The binder, a nanobody, covered a patch of strands and adjoining loops on a lactococcin 972 family bacteriocin, a surface that mixed aromatic and aliphatic side chains with small and polar ones. Nothing was measured in a laboratory: the structures were predicted, and each effect was judged from the modelled interface. Numbering runs sequentially along each chain and follows no antibody scheme.

Target sequence: MKIKTLVAAAVVGVAALMPSASQAATAATGGFYWSPDGGAQSASLNDPRSGHCYTLRGTHPPFYAMNATDRTARYYSSAGCSGYRGSVAPGMSGNVTRYVKFG

Starting nanobody: QVQLQESGGGSVQPGGSLTLSCAASGYTSSIIATGWFRQAPGKENEGVAAIVRPRDRTTYADSVKGRFTISRDNAKDTVYLRMNSLKPEDTAIYYCASFVLLAPGTLPKEYWGQGTQVTVSS

Modelled complex:
Amino acid sequence: MKIKTLVAAAVVGVAALMPSASQAATAATGGFYWSPDGGAQSASLNDPRSGHCYTLRGTHPPFYAMNATDRTARYYSSAGCSGYRGSVAPGMSGNVTRYVKFG
Amino acid sequence: QVQLQESGGGSVQPGGSLTLSCAASGYTSSIIATGWFRQAPGKENEGVAAIVRPRDRTTYADSVKGRFTISRDNAKDTVYLRMNSLKPEDTAIYYCASFVLLAPGTLPKEYWGQGTQVTVSS
């Protein structure tokens, strides 16, 4: 009962024709950007998979990051995304740890 | 460079509606995301809604879902926030902000508008 298969949004558009039960395969739309070395160069994840734990490359965590995706970026203290530390909402920037999950 | 100008703020009674506009100028084709944010007196800045390119996917804070709608008019380089069923707790200065990616491999630049006041009081 916790899964709303038709999530009201899926019923109102073309998305209603897609599998509504799958959450593991969906991806965010947009880019997530961070400063791997503390300078002006960026690294990015494009259309990152929801629920997947990313390990951000770089030499200077915490990283300044900018979330230009449509999903909240949650960051964690440990590999595999355990030890929740905080989040960066869509359209926001902030300092993140090395381990990030979208969803 | 990108410049953002908000408009459409004002005073309304609870249950009323307002539409905010965020007009963008400059390198507007390089905008990759635009969001609306608000700050009430004594509170931290709060994300309200965002629209993300290239597919104009939208997202909303839980406190405004079902009441607020963000949209973009490409012809006018303007992002709108239509606010319905306004409550006193929606009273705040509302800001739009955009991420602009001018060159591959660089961090986006962040540009903010000056803000527009929304007041909801009986």

At the start, the binder's CDR3 lay across target Y33, W34 and M66, using F99, L101, L107 and P108, while its backbone hydrogen-bonded to target S42. Binder I32, in CDR1, touched target Y33 and A68. CDR2 covered the loops around target T29, D70 and P90, and the binder's framework residue F37 reached target G91 and M92. Each mutant was made from the incumbent, the best design up to that point, and compared with it. All mutations were in the binder.

F99S was predicted to be strongly deleterious. The CDR3 phenylalanine had spanned target M66, N67, A68, G91 and M92, and with serine the complex could not be modelled confidently. A small hydroxyl side chain probably could not replace the broad nonpolar face of the ring.

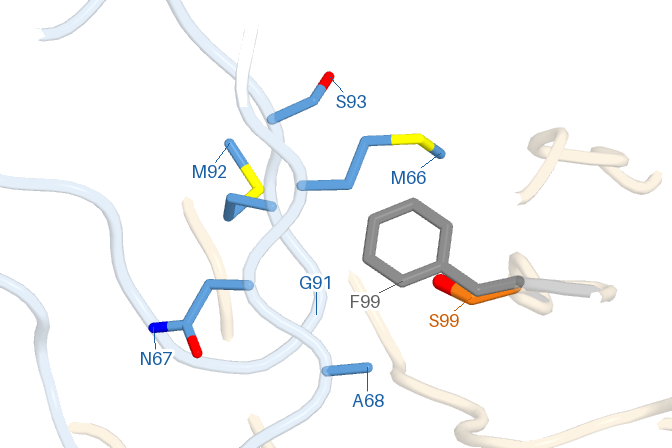
F99S is laid onto the earlier pose near target M66, A68 and M92, with the old side chain gray, the new one orange and target residues blue. These views use one predicted model apiece and draw its polar contacts as dashes; the text counts only contacts that most of the models share.

The double mutant I32F and P108M underperformed badly in silico. Binder I32 and P108 had both leaned on target Y33, the former also meeting target A68 and the latter target M66. No reliable binding mode emerged. Crowding by the new ring and loss of proline's rigidity were both plausible causes, and the pairing could not separate them.

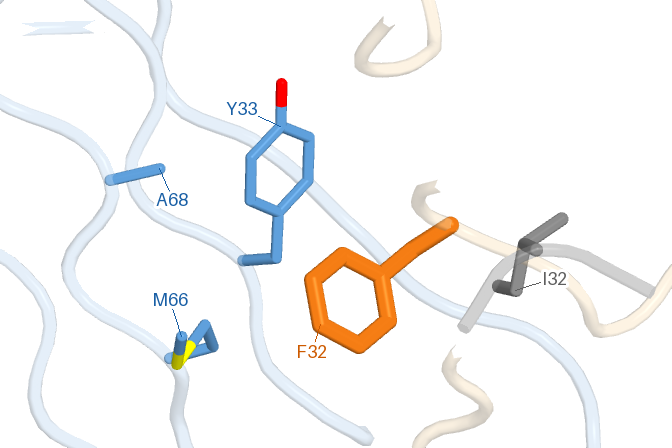
I32F is shown with target Y33, M66 and A68.

With P108E, predicted affinity fell steeply. Proline had rested against target Y33 and M66, whereas the glutamate mutant had no convincing placement. The mutation probably put a charge against a nonpolar surface while also loosening the CDR3 backbone.

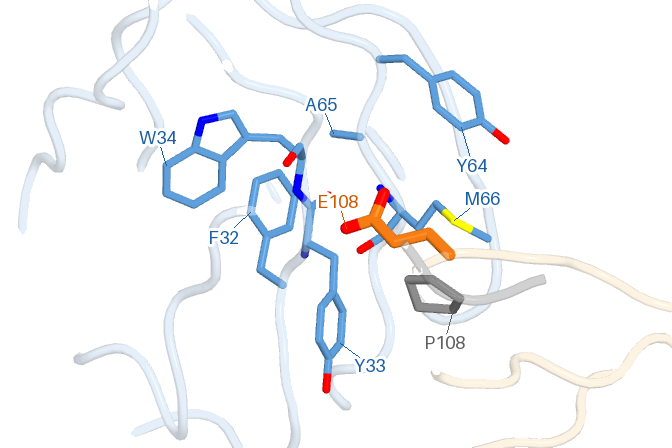
P108E is overlaid on the earlier pose beside target Y33, W34, Y64 and M66.

Together, T59R and L101Y were predicted to be very harmful. Binder T59 had touched target P90, and binder L101 target Y33, but the mutant's position on the target was uncertain. Both replacements were bulkier, and either might have been hard to accommodate.

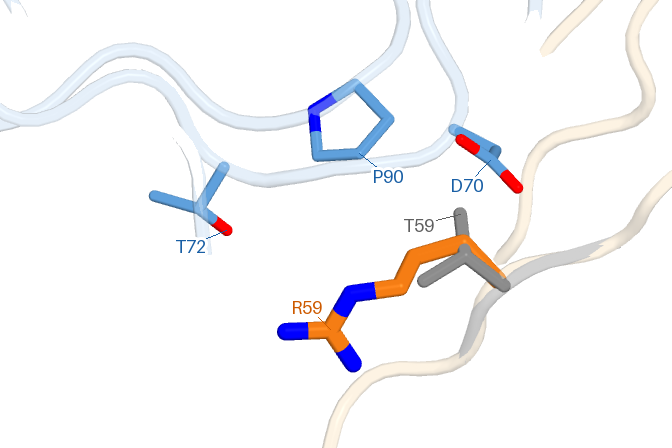
T59R is placed on the earlier pose near target D70, T72 and P90.

The L101F mutant was predicted to bind worse. Leucine had packed against target Y33, but phenylalanine found no lasting partner. Nearby, target M66 lost binder L107 and met binder E110 instead. Aromatic rings can stack favorably, but this one apparently lacked the geometry to do so.

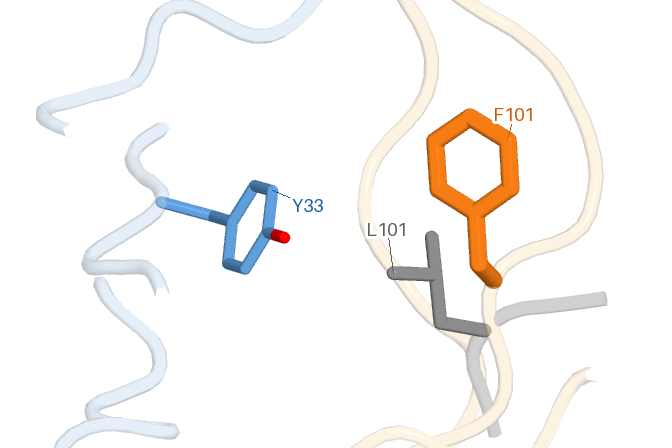
L101F is shown next to target Y33.

R57K outperformed the starting design by a wide margin in silico and became the incumbent. In CDR2, arginine had touched target T29 and formed a salt bridge with target D70, while lying close to the like charge of target R71. Lysine instead packed against target D70 and P90.

The binder also shifted. Its A50 moved from target P90 to G91, its V52 gained target P90 and its P54 gained target T29, while its A33 and F37 left target A68 and G91, respectively. Reduced repulsion and a better-seated CDR2 may have outweighed the loss of arginine's salt bridge.

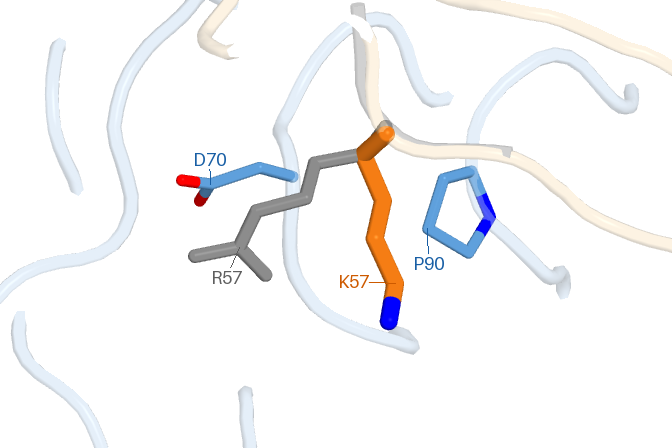
R57K is shown with target D70 and P90, with the old binder laid onto the new pose.

Adding V52K lowered predicted affinity sharply. The CDR2 valine had nestled between target A68 and P90, and lysine yielded no trustworthy complex. A long, charged side chain probably fitted poorly between these small nonpolar residues, where it would have had to shed water.

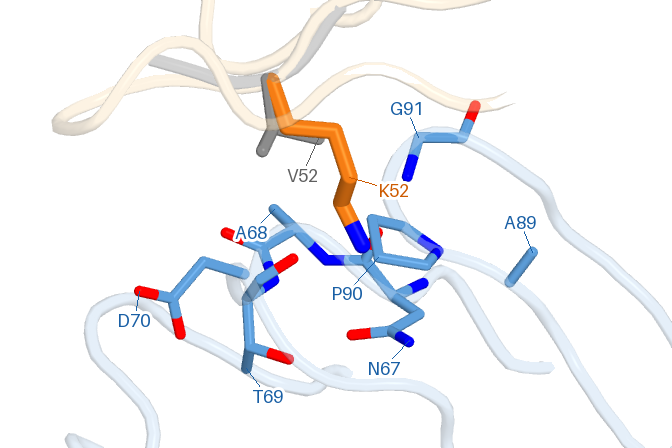
V52K is overlaid on the earlier pose among target A68, D70, P90 and G91.

L107V was predicted to be highly deleterious. Leucine had reached the aromatic cluster of target Y33, W34 and Y64, with a backbone hydrogen bond to target S42. In a shifted pose, valine lay against target S42 and made a backbone-to-backbone hydrogen bond with target A40, while binder T106 bonded to target S42. Valine seemed too short to reach the rings, and the new bonds did not compensate.

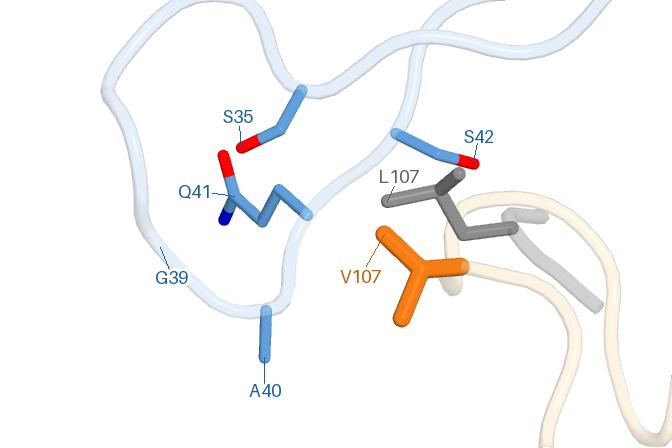
L107V is shown near target S35, A40 and S42, with the old binder laid onto the new pose.

I32L underperformed the incumbent in silico. Leucine kept the same partners, target Y33 and A68, but the binder moved. Its G105 and T106 gained backbone hydrogen bonds to target S42, its L107 traded that bond for packing, and its P108 lost target M66. Moving the side chain's branch point may have been enough to unsettle CDR3.

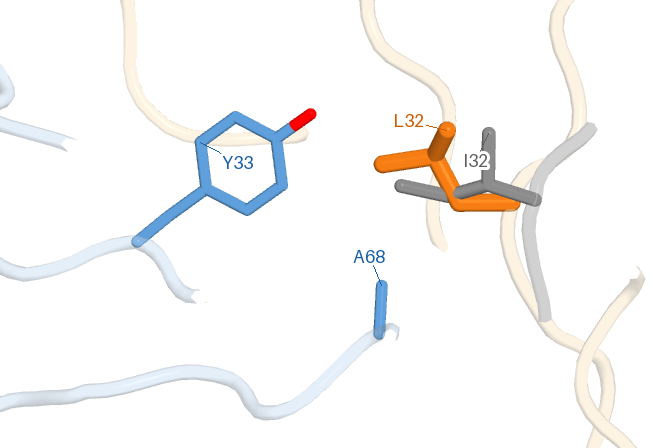
I32L is shown with target Y33 and A68, with the old binder superposed on the new pose.

Predicted affinity fell with T59V. In the incumbent, this CDR2 threonine touched target A89 and M92 and hydrogen-bonded to the backbone of target P90. Valine only packed against that proline, and in the altered pose binder V52 slid from target A68 and P90 to T69. Since valine is close to threonine in shape, the missing hydroxyl was the likely cause.

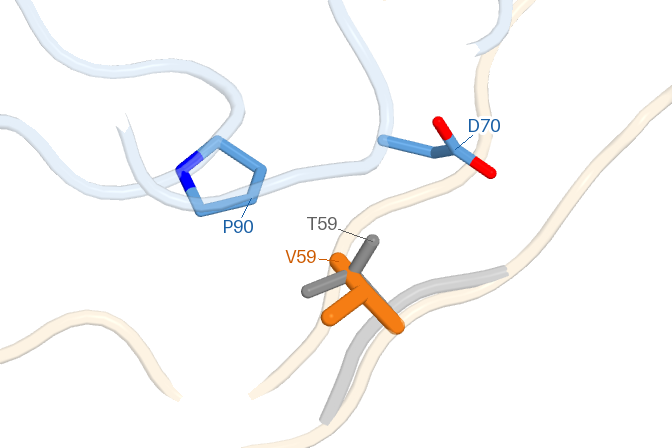
T59V is shown near target D70 and P90, with the old binder laid onto the new pose.

The mutant carrying A50V and P54L was predicted to bind much worse. Binder A50 had sat against target G91 and M92, and binder P54 against target T29 and D70. The mutant could not be placed with confidence. Valine may have crowded a close approach, or losing proline may have reshaped CDR2, but neither mutation was tested alone.

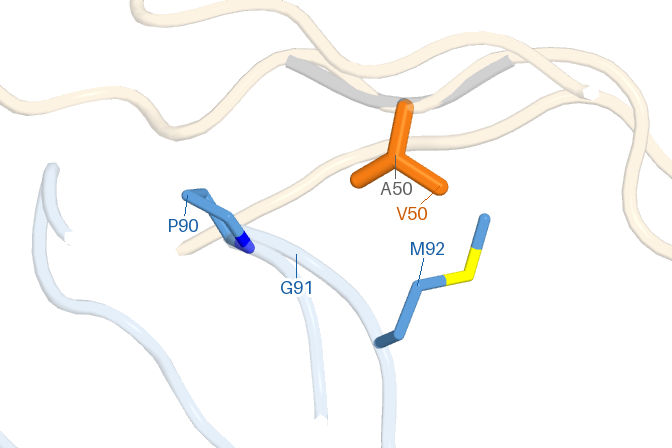
A50V is overlaid on the earlier pose beside target P90, G91 and M92.

F99E combined with L101G was predicted to be severely harmful. In the incumbent, binder F99 covered target M66 and binder L101 met target Y33, and without them no dependable complex was found. The result agreed with F99S in suggesting a need for nonpolar bulk at binder position 99, although a flexible glycine could also have contributed.

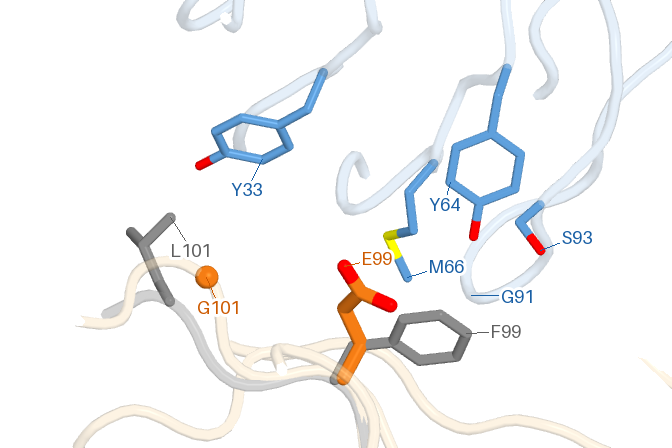
F99E and L101G are placed on the earlier pose near target Y33, Y64, M66 and S93.

F99W with L107F was predicted to be beneficial, and both joined R57K in the new incumbent. Tryptophan kept target M66 and added target S93. Phenylalanine retained target Y33, W34 and Y64 and the backbone bond to target S42, and extended to target A65 and M66. Binder E110 lost a hydrogen bond to target Y64. The larger side chains probably covered the strands more fully, though this mutant could not apportion the gain.

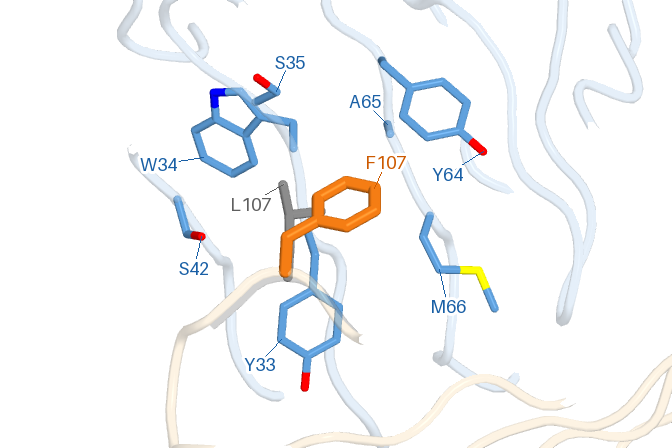
L107F is shown among target Y33, W34, Y64, A65 and M66, with the old binder laid onto the new pose.

The reversion F107L was predicted to bind worse than the incumbent. Leucine still met target Y33 and W34, but lay toward target S35 and S42 instead of Y64, A65 and M66. Binder P108 also lost target M66, while binder E110 regained its bond to target Y64. Because binder W99 stayed in place, this showed a predicted benefit from F107 itself, probably through its wider reach. The separate value of tryptophan remained unresolved.

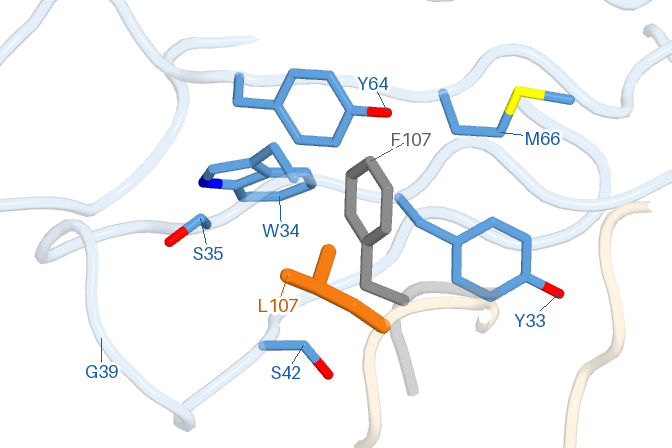
F107L is shown with target Y33, W34, S35, S42, Y64 and M66.

When A50G accompanied F107L, predicted affinity dropped greatly. Alanine had rested on target G91, whereas glycine only grazed target P90 and M92. Leucine again failed to reach target A65 and M66, the pose changed, and binder W99 lost target S93. The drop exceeded that of F107L alone, suggesting that alanine's methyl group or stiffer backbone helped seat the binder.

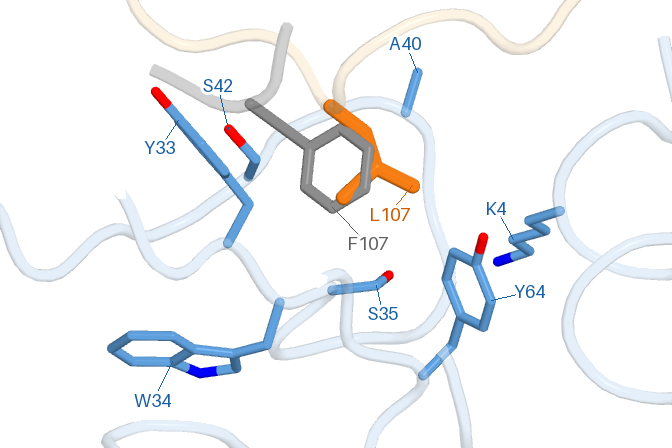
F107L is shown near target Y33, W34, S42 and Y64.

I32V was predicted to be neutral, and the incumbent stayed. Valine held target A68 but gave up target Y33, and binder P108 lost target M66, at no evident cost. Set beside I32L, this suggested that branching next to the backbone mattered more here than reaching the tyrosine.

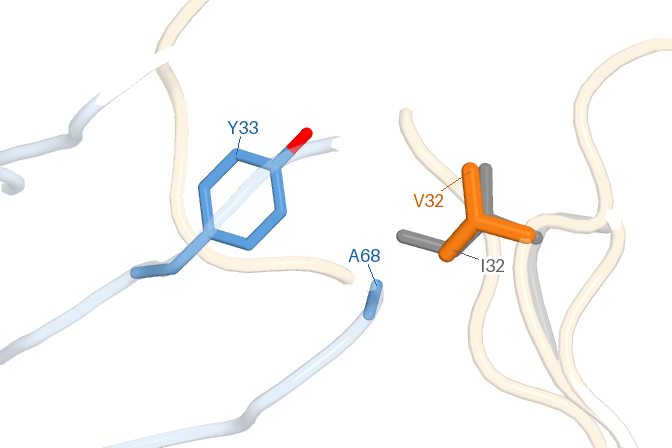
I32V is shown beside target Y33 and A68.

A50S and E110H together left predicted affinity about level and were not kept. Serine preserved the contact with target G91 and added a hydrogen bond to the backbone of target P90. In CDR3, glutamate had only brushed target Y64, and histidine had no stable partner. Both mutations seemed tolerated, although opposing effects could have cancelled.

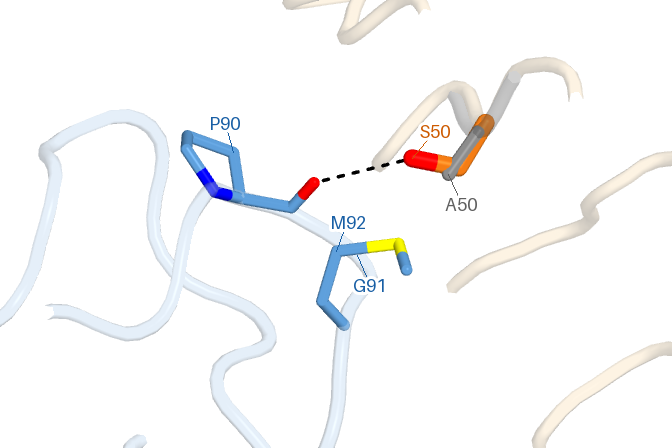
A50S is shown with target P90, G91 and M92.

L101P was predicted to be harmless but offered no gain, so leucine remained. Packing against target Y33 dwindled to a glancing touch with proline. That contact thus appeared dispensable in this background, and the earlier cost of L101F may have come from the ring's bulk.

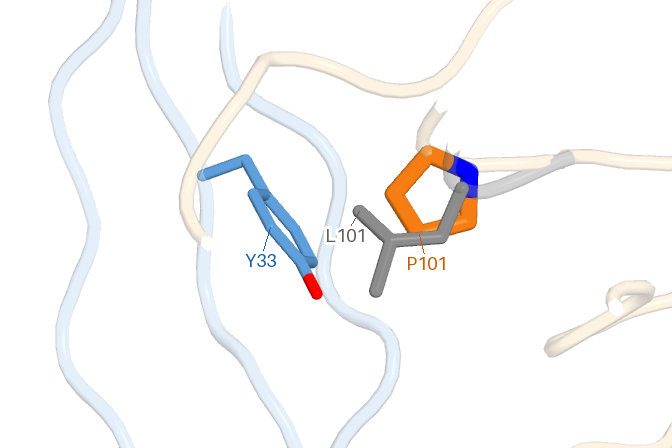
L101P is shown next to target Y33.

The best design overall carried R57K, F99W and L107F. It far outperformed the starting nanobody in silico, and its interface was predicted with confidence.

Final nanobody: QVQLQESGGGSVQPGGSLTLSCAASGYTSSIIATGWFRQAPGKENEGVAAIVRPRDKTTYADSVKGRFTISRDNAKDTVYLRMNSLKPEDTAIYYCASWVLLAPGTFPKEYWGQGTQVTVSS

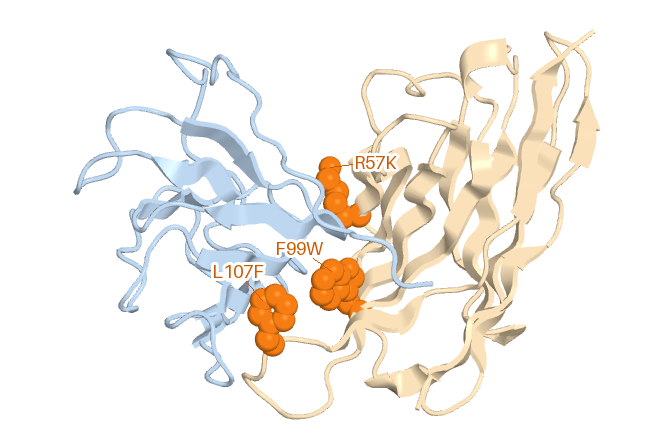
The whole final complex is shown with the target pale blue, the binder pale orange and the side chains that differ from the start as orange spheres.

The predictions favored a binder that covered the target's strands with large nonpolar side chains from CDR3. Binder position 107 did best with phenylalanine, which spanned target Y33, W34, Y64, A65 and M66, and fared progressively worse with leucine and valine. Binder position 99 suited an aromatic ring against target M66, and proline was the preferred residue at binder position 108. In CDR1, binder position 32 favored a beta-branched residue, isoleucine or valine, against target A68.

Over the target's loops, the predictions favored a close-fitting CDR2: lysine over arginine at binder position 57 beside target D70, valine at 52 between target A68 and P90, threonine at 59 to bond with the backbone of target P90, and alanine or possibly serine at 50. Binder positions 101 and 110 appeared less important, though phenylalanine at 101 was unfavorable. The changes to avoid were charged side chains at the nonpolar contacts of binder positions 52 and 108, small or polar residues at 99, shortening at 107, and removal of the hydroxyl at 59.